# Tuning a nanobody against a TNase-like protein

Our target is a TNase-like domain-containing protein from an Alphaproteobacteria bacterium.

Target sequence: MRQGWAAWTAQAVALAAAAWVFVAPAPATAQEATVSGRARALQADQIVIGTQRISLWGIDAPDPDQDRECVASNRVFYGCYTNAKRALEILVDLGPVECKDTGQKNYVNFPYMTCTMGGIDIAEDLVKSGWAFAFRLQTDKYVAAEATAKAAKKGMWQDGIRYTLPWEWREMNGRPLLGP

Starting nanobody, numbered sequentially along the chain: QVQLVESGGGSVQAGGSLRLSCAASGRISSNDDMAWFRQAPGKERENVAVILADGGRTYYAESVKGRFTISRDNAKNTVYLQMNSLKPEDTAVYYCAAYVLEPISGYHAEYKRYWGQGTQVTVSS

A model of the two together, with the target as the first chain:
Amino acid sequence: MRQGWAAWTAQAVALAAAAWVFVAPAPATAQEATVSGRARALQADQIVIGTQRISLWGIDAPDPDQDRECVASNRVFYGCYTNAKRALEILVDLGPVECKDTGQKNYVNFPYMTCTMGGIDIAEDLVKSGWAFAFRLQTDKYVAAEATAKAAKKGMWQDGIRYTLPWEWREMNGRPLLGP
Amino acid sequence: QVQLVESGGGSVQAGGSLRLSCAASGRISSNDDMAWFRQAPGKERENVAVILADGGRTYYAESVKGRFTISRDNAKNTVYLQMNSLKPEDTAVYYCAAYVLEPISGYHAEYKRYWGQGTQVTVSS
Repeated sequence: MRQGWAAWTAQAVALAAAAWVFVAPAPATAQEATVSGRARALQADQIVIGTQRISLWGIDAPDPDQDRECVASNRVFYGCYTNAKRALEILVDLGPVECKDTGQKNYVNFPYMTCTMGGIDIAEDLVKSGWAFAFRLQTDKYVAAEATAKAAKKGMWQDGIRYTLPWEWREMNGRPLLGP
Repeated sequence: QVQLVESGGGSVQAGGSLRLSCAASGRISSNDDMAWFRQAPGKERENVAVILADGGRTYYAESVKGRFTISRDNAKNTVYLQMNSLKPEDTAVYYCAAYVLEPISGYHAEYKRYWGQGTQVTVSS
């Protein structure tokens, strides 16, 4: 009768496979590349803290040269860049900013970072206000915030606002996708 | 052509409340973002609260969040700062500010910031 020893070998192989799947050594301590301090807006999706220039991770806001392509129908010419930069300036003017490096960099090697002010995720707030788009090439993190802003017709989602998506505008004008 | 007049300052004991008012006139309207700033002796002027024209959204400095409330009455062209649970470190001159979008060229504009003269708030222990 050969059934008893075959069942034992099958169980022994299963236990050996389970023993072989032990937890890998703990990953190396994550390098914490953080920058904190008072920030100033450089562009609609870029800040500076001290001498460190920072691009906001996961979003894309109008570039400076796009301003003339975006007009609110109910106002004198305002431009999407001017308004988007203002939205960023409001947040960073209220207190210190804390940023964590994502390890990704833009075309000119400025780091992409996730930044907060007083617990507010700055990138998320810009998207919720309708002055930045979720940049799905980088992450899906802000897609829900964008859907909310669009449904509420905030910022660039207002009726009568005309705009070109910033990454499409860069492509049309021979600019790098991960711009400065 | 732009005028901001603050009122409602004064002296109060710690834990007390004050309500500041800022009457706006001239070119300032309900379409302009408004803010309160303060300057304590020997310190730089700091932004404490902002109210946007867009839906009346508000933002606060961490030091005042939960204690101060900015609001506006568009019919009176007036912005308020309700200050509750006041602390001695809130002692400062409080300034109203307005952000007015002004054209620079045919298709460019920038925000100009206009100030009131300020109102003193003193919070004693």

Every structure here is computed, as is every verdict on whether a change helps, hurts or preserves binding; nothing is measured.

## Round 1: R57→I

According to the prediction, R57→I makes the binder far worse at holding the target. In the starting design, this CDR2 arginine rests against the target's S129. With isoleucine, the complex has no reliable arrangement to inspect. A short, branched hydrocarbon plausibly lacks the reach and polarity this spot needs. We keep the starting design.

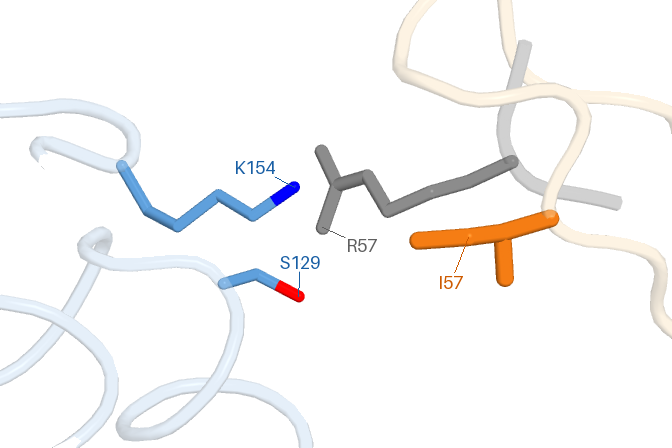
R57→I near target S129 and K154, with the old side chain gray, the new one orange and target residues blue. Here and below, any dashes link polar atoms that lie close in one sampled model; the discussion ignores those that don't recur across predictions.

## Round 2: G106→P

G106→P, placed in the running best, shifts predicted binding favorably. Neither residue at this CDR3 position keeps a steady contact with the target. Elsewhere, the binder's N47 gains packing against target D93 and its R113 forms a salt bridge there, while its Y107 leaves target R68. Proline restricts the backbone, so it may help by organizing the loop. We carry it forward.

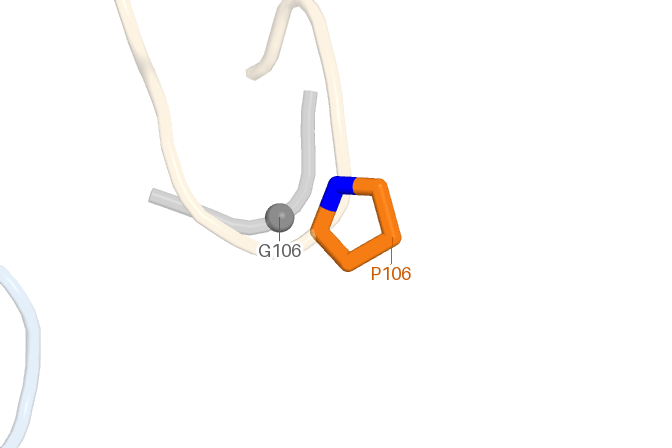
G106→P, with no target residue near enough to draw.

## Round 3: Y111→F

Our model estimates that Y111→F leaves binding about the same. The CDR3 tyrosine lies against T82, N83 and R86 on a target helix and hydrogen-bonds to N83. Phenylalanine gives up that bond but keeps the packing, and the backbone of binder A109 gains a hydrogen bond to T82. The hydroxyl therefore looks dispensable. The running best stays as it is.

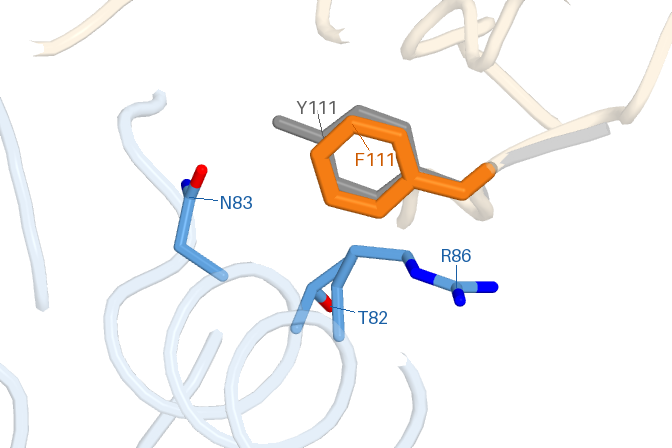
Y111→F beside target T82, N83 and R86.

## Round 4: Y59→S/A109→I/Y111→T

Y59→S/A109→I/Y111→T probably gives a much worse binder. Consider what these residues do beforehand. Y59, in CDR2, covers the target's I90, L91 and L94 and hydrogen-bonds to D125. In CDR3, A109 sits against target F77, and Y111 lies along T82, N83 and R86.

The variant has no dependable docking geometry. Losing two rings could strip away much of the packing, and isoleucine could crowd F77, but we cannot separate these effects. We keep none of them.

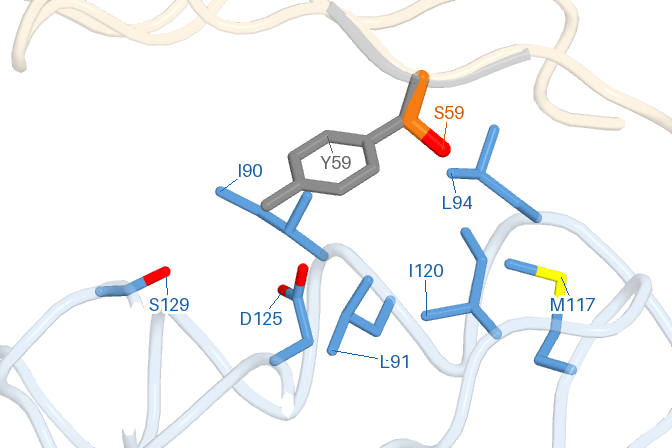
Y59→S laid onto the earlier design's pose, near target I90, L91, L94 and D125.

## Round 5: D33→V

With D33→V, the modelled binder appears to grip the target far less tightly, and no convincing complex emerges. In the running best this CDR1 aspartate only grazes target I90, which hardly explains so large a loss. In the starting design, though, it forms a salt bridge with target R86. Valine may remove a useful negative charge near that arginine, or disturb the binder's own loops. D33 stays.

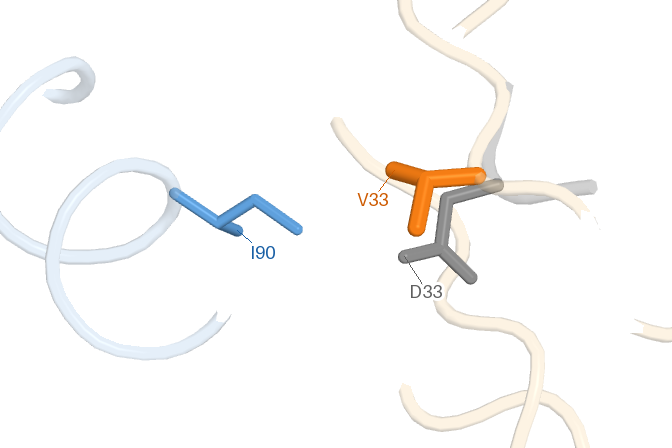
D33→V laid onto the earlier design's pose, beside target I90.

## Round 6: Y111→Q

Carrying Y111→Q, the binder is severely impaired in predicted binding relative to the running best. Glutamine still touches target R86 and finds a hydrogen bond to E89, but loses the tyrosine's hold on T82 and N83.

The rest of the interface shifts too. Binder L101, Y107 and H108 pick up target Y78, R68 and D67, respectively, while binder N47 loses D93 and A109 loses F77. Since phenylalanine is tolerated here, we can infer that a broad ring matters more than a polar tip. We discard the glutamine.

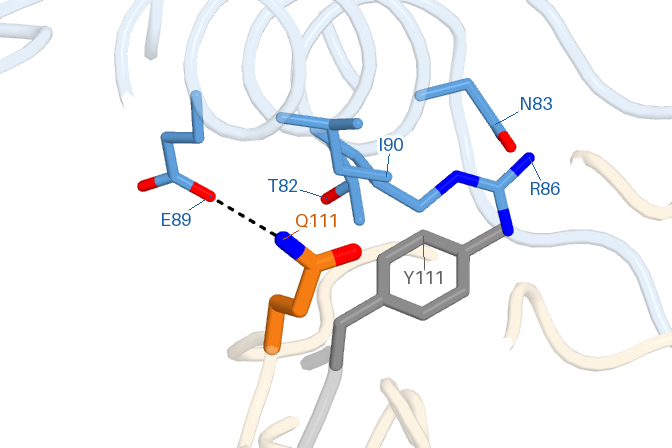
Y111→Q among target T82, N83, R86, E89 and I90.

## Round 7: H108→S

The prediction says that H108→S makes the binder better at holding the target. The CDR3 histidine brushes target D67, F77 and T82, whereas serine brushes only F77. No new contact accounts for the gain. Perhaps a smaller side chain lets the loop settle more comfortably. S108 joins P106 in the running best.

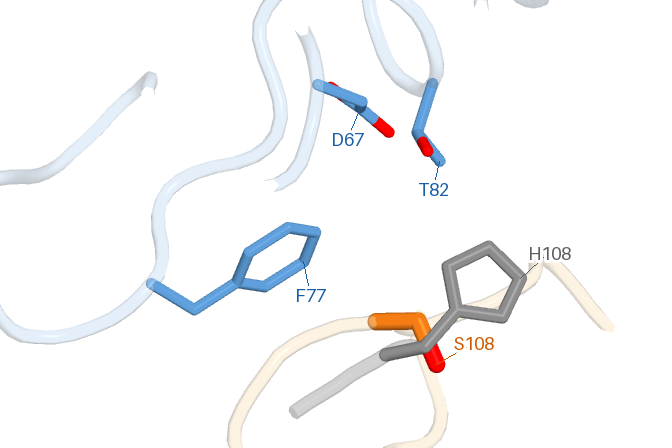
H108→S near target D67, F77 and T82.

## Round 8: Y99→M

Putting Y99→M into the running best shifts computed binding unfavorably. This CDR3 tyrosine packs against target R86, while methionine makes no lasting contact; binder R57 also loses a hydrogen bond to target S129. An aromatic ring offers arginine a flat surface to lie against, which a flexible methionine probably cannot match. We retain Y99.

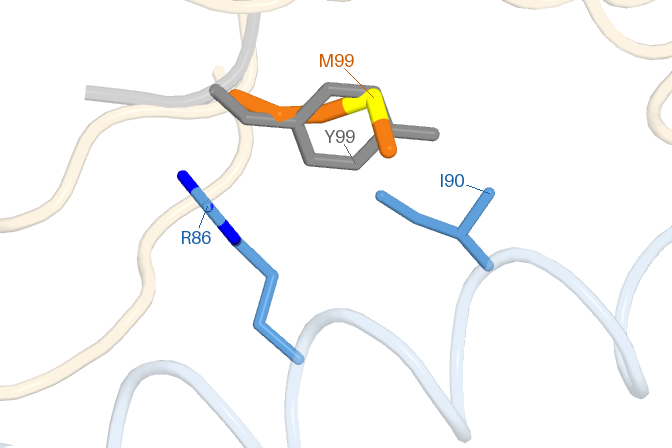
Y99→M near target R86 and I90.

## Round 9: R57→A/Y99→D/Y111→E

Our model estimates that R57→A/Y99→D/Y111→E sharply diminishes binding, and it cannot place the variant with confidence. In the running best, binder R57 forms a salt bridge with target D125 and a hydrogen bond to S129, neither of which alanine's side chain can make. Both tyrosines pack against target R86.

Acids might seem natural partners for that arginine, but they sacrifice the rings and are costly to bury. Any of the three replacements could contribute to the loss, and we keep none.

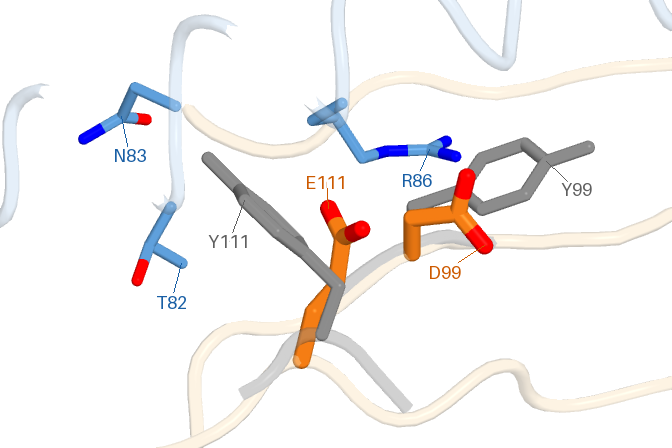
Y111→E and Y99→D laid onto the earlier design's pose, near target T82, N83 and R86.

## Round 10: P103→I

P103→I is probably a neutral change for binding. The CDR3 proline has no steady target contact, and isoleucine only just reaches target F77. So light a touch seems to add little, even between hydrophobic groups. The running best keeps P103.

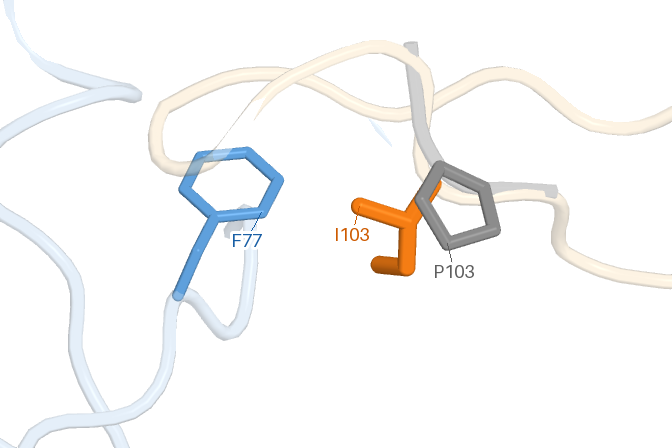
P103→I near target F77.

## Round 11: P106→G

With P106→G, the binder appears in the model to hold the target less tightly. Proline now skims target F77, and glycine loses that touch, although the backbone of binder A109 gains a hydrogen bond to target T82. We have reversed round 2, and both directions favor proline, consistent with a benefit from a stiffer loop. P106 stays.

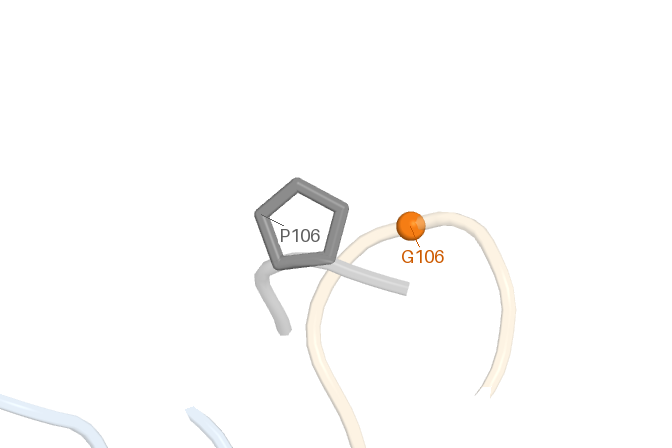
P106→G, with the old binder laid onto the new pose and no target residue near enough to draw.

## Round 12: Y107→N

Carrying Y107→N, the binder falls behind the running best in predicted binding. Both side chains make only glancing contact with target R68 and F77, so the contacts do not explain the drop. The larger ring may support CDR3 or shield the edge of the interface. We keep the tyrosine.

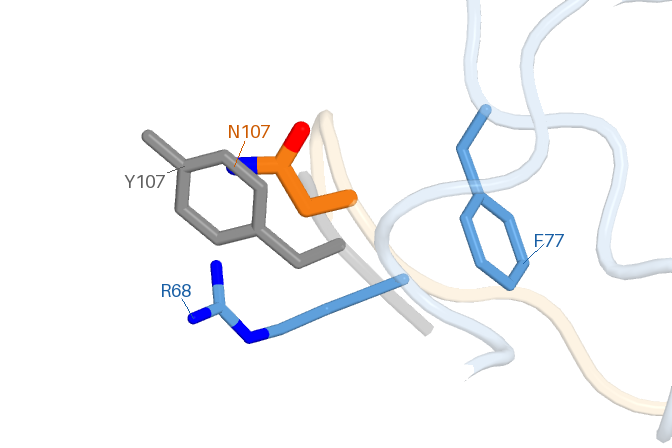
Y107→N beside target R68 and F77.

## Round 13: S29→T/L52→I/Y111→F

By our prediction, S29→T/L52→I/Y111→F makes the binder better at holding the target. Position 29, in CDR1, has no steady target contact before or after. In CDR2, L52 only grazes target I90, while isoleucine packs against it. F111 lies against target T82, N83 and R86, without the tyrosine's hydrogen bond.

The closer hydrophobic fit at 52 is a tempting explanation, particularly as Y111→F alone is neutral in round 3. But that is a different background, and nothing isolates I52. We carry all three forward.

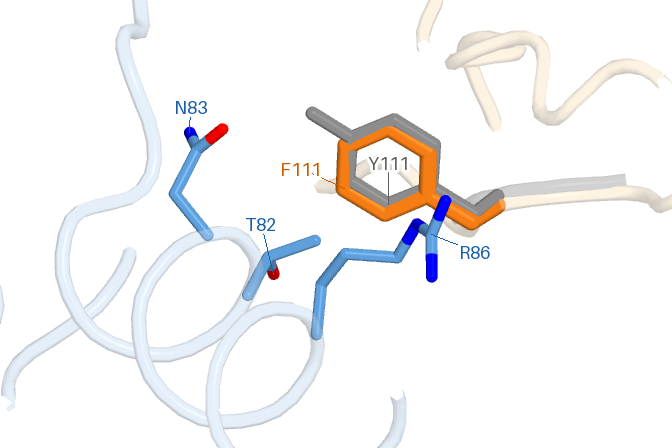
Y111→F against target T82, N83 and R86.

## Round 14: R113→K

R113→K, introduced into the running best, leaves predicted binding about where it is. The CDR3 arginine now makes only marginal contact with target D93, and lysine makes no steady contact. The salt bridge from binder D33 to target R86, present in the running best, also disappears. That cautions us against explaining D33's importance by this bridge alone. We stay with R113.

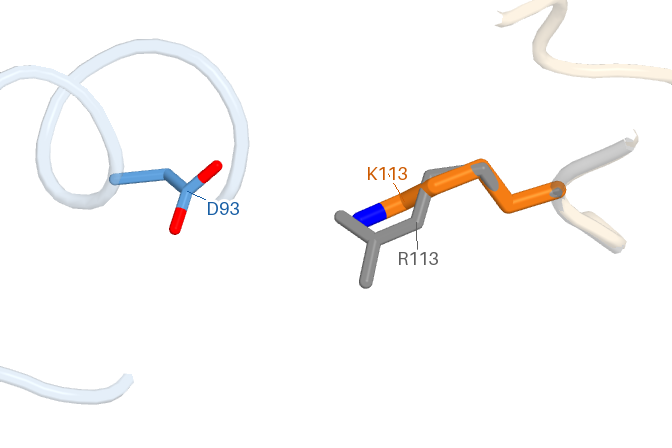
R113→K near target D93.

## Round 15: S108→A

Our model finds that S108→A makes no real difference to binding. Both residues lightly touch target F77. The serine hydroxyl thus seems unnecessary, which fits the idea that its advantage over histidine comes from being small. The running best keeps S108.

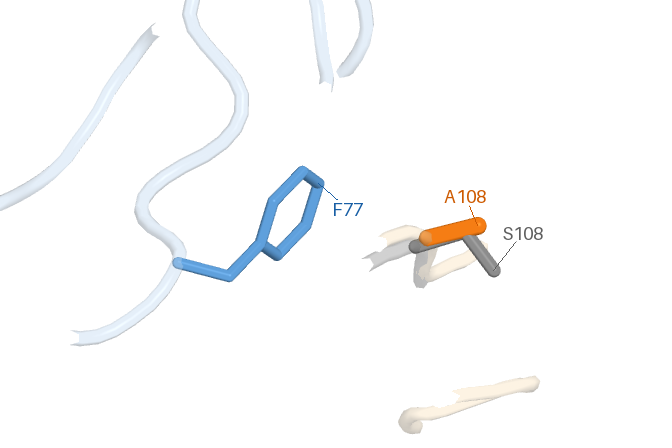
S108→A near target F77.

## Round 16: D33→A/Y107→G/A109→L

D33→A/Y107→G/A109→L likely yields a far worse binder, with no trustworthy bound pose. Beforehand, binder D33 pairs with target R86, Y107 skims R68 and F77, and A109 packs against F77. The replacements remove a charge, loosen the loop and add bulk where alanine already fits. Each is a plausible liability, but we cannot apportion the blame. All three are dropped.

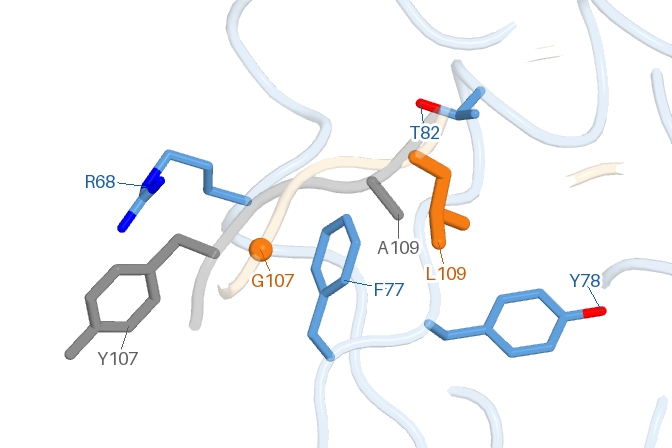
A109→L and Y107→G near target R68, F77, Y78 and T82.

## Round 17: R57→P/Y59→E/F111→L

With R57→P/Y59→E/F111→L, the binder is expected to bind far less tightly, and its position on the target becomes uncertain. Proline cannot reproduce R57's salt bridge to target D125. Glutamate would bring a negative charge close to that same aspartate, replacing a tyrosine that hydrogen-bonds to it and covers I90, L91, L94 and I120. Leucine removes the ring lying along target T82, N83 and R86. Again the effects are entangled, and the running best stands.

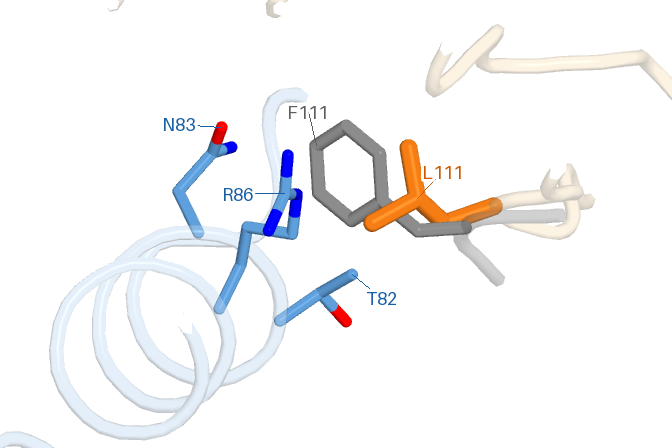
F111→L laid onto the earlier design's pose, beside target T82, N83 and R86.

## What this target wants from a binder

The best design overall comes from round 13 and carries S29→T/L52→I/G106→P/H108→S/Y111→F. It has a confidently modelled interface and is predicted to bind far better than the start.

Final sequence: QVQLVESGGGSVQAGGSLRLSCAASGRITSNDDMAWFRQAPGKERENVAVIIADGGRTYYAESVKGRFTISRDNAKNTVYLQMNSLKPEDTAVYYCAAYVLEPISPYSAEFKRYWGQGTQVTVSS

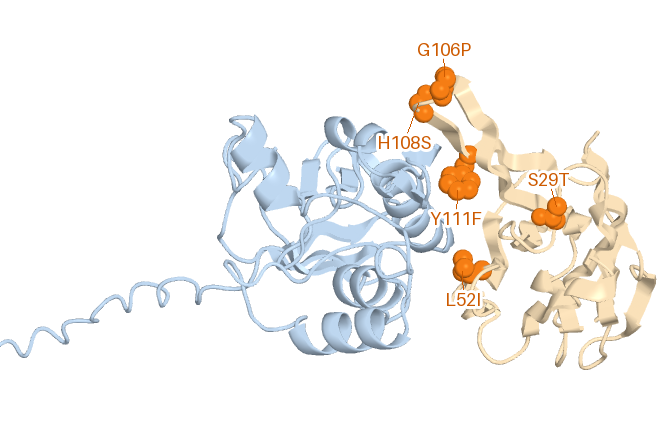
The whole final complex, with the target pale blue, the binder pale orange and side chains that differ from the start as orange spheres.

The predictions favor a binder that covers the target's helical surface from T82 to L94. At the polar end, they favor aromatic rings: Y99 against target R86, and phenylalanine or tyrosine at 111 across T82, N83 and R86, with D33 nearby as a charge partner. Over the hydrophobic patch around target I90, L91 and L94, the favored design places V50, I52 and Y59, although none of these is tested alone.

Polar contacts border that patch. Binder R57 and the Y59 hydroxyl engage target D125, while framework residues N47 and K65 hydrogen-bond to target D93 and the backbone of G118, respectively. Near target F77, the predictions favor proline at 106, tyrosine at 107 and a small residue at 108, with A109 supplying the packing.

They disfavor trading the rings at 99, 107 and 111 for the nonaromatic residues tried, putting branched hydrophobic residues in place of D33 or R57, and returning 106 to glycine. Shrinking or charging 59 and enlarging 109 also look risky, though that evidence comes only from combined replacements.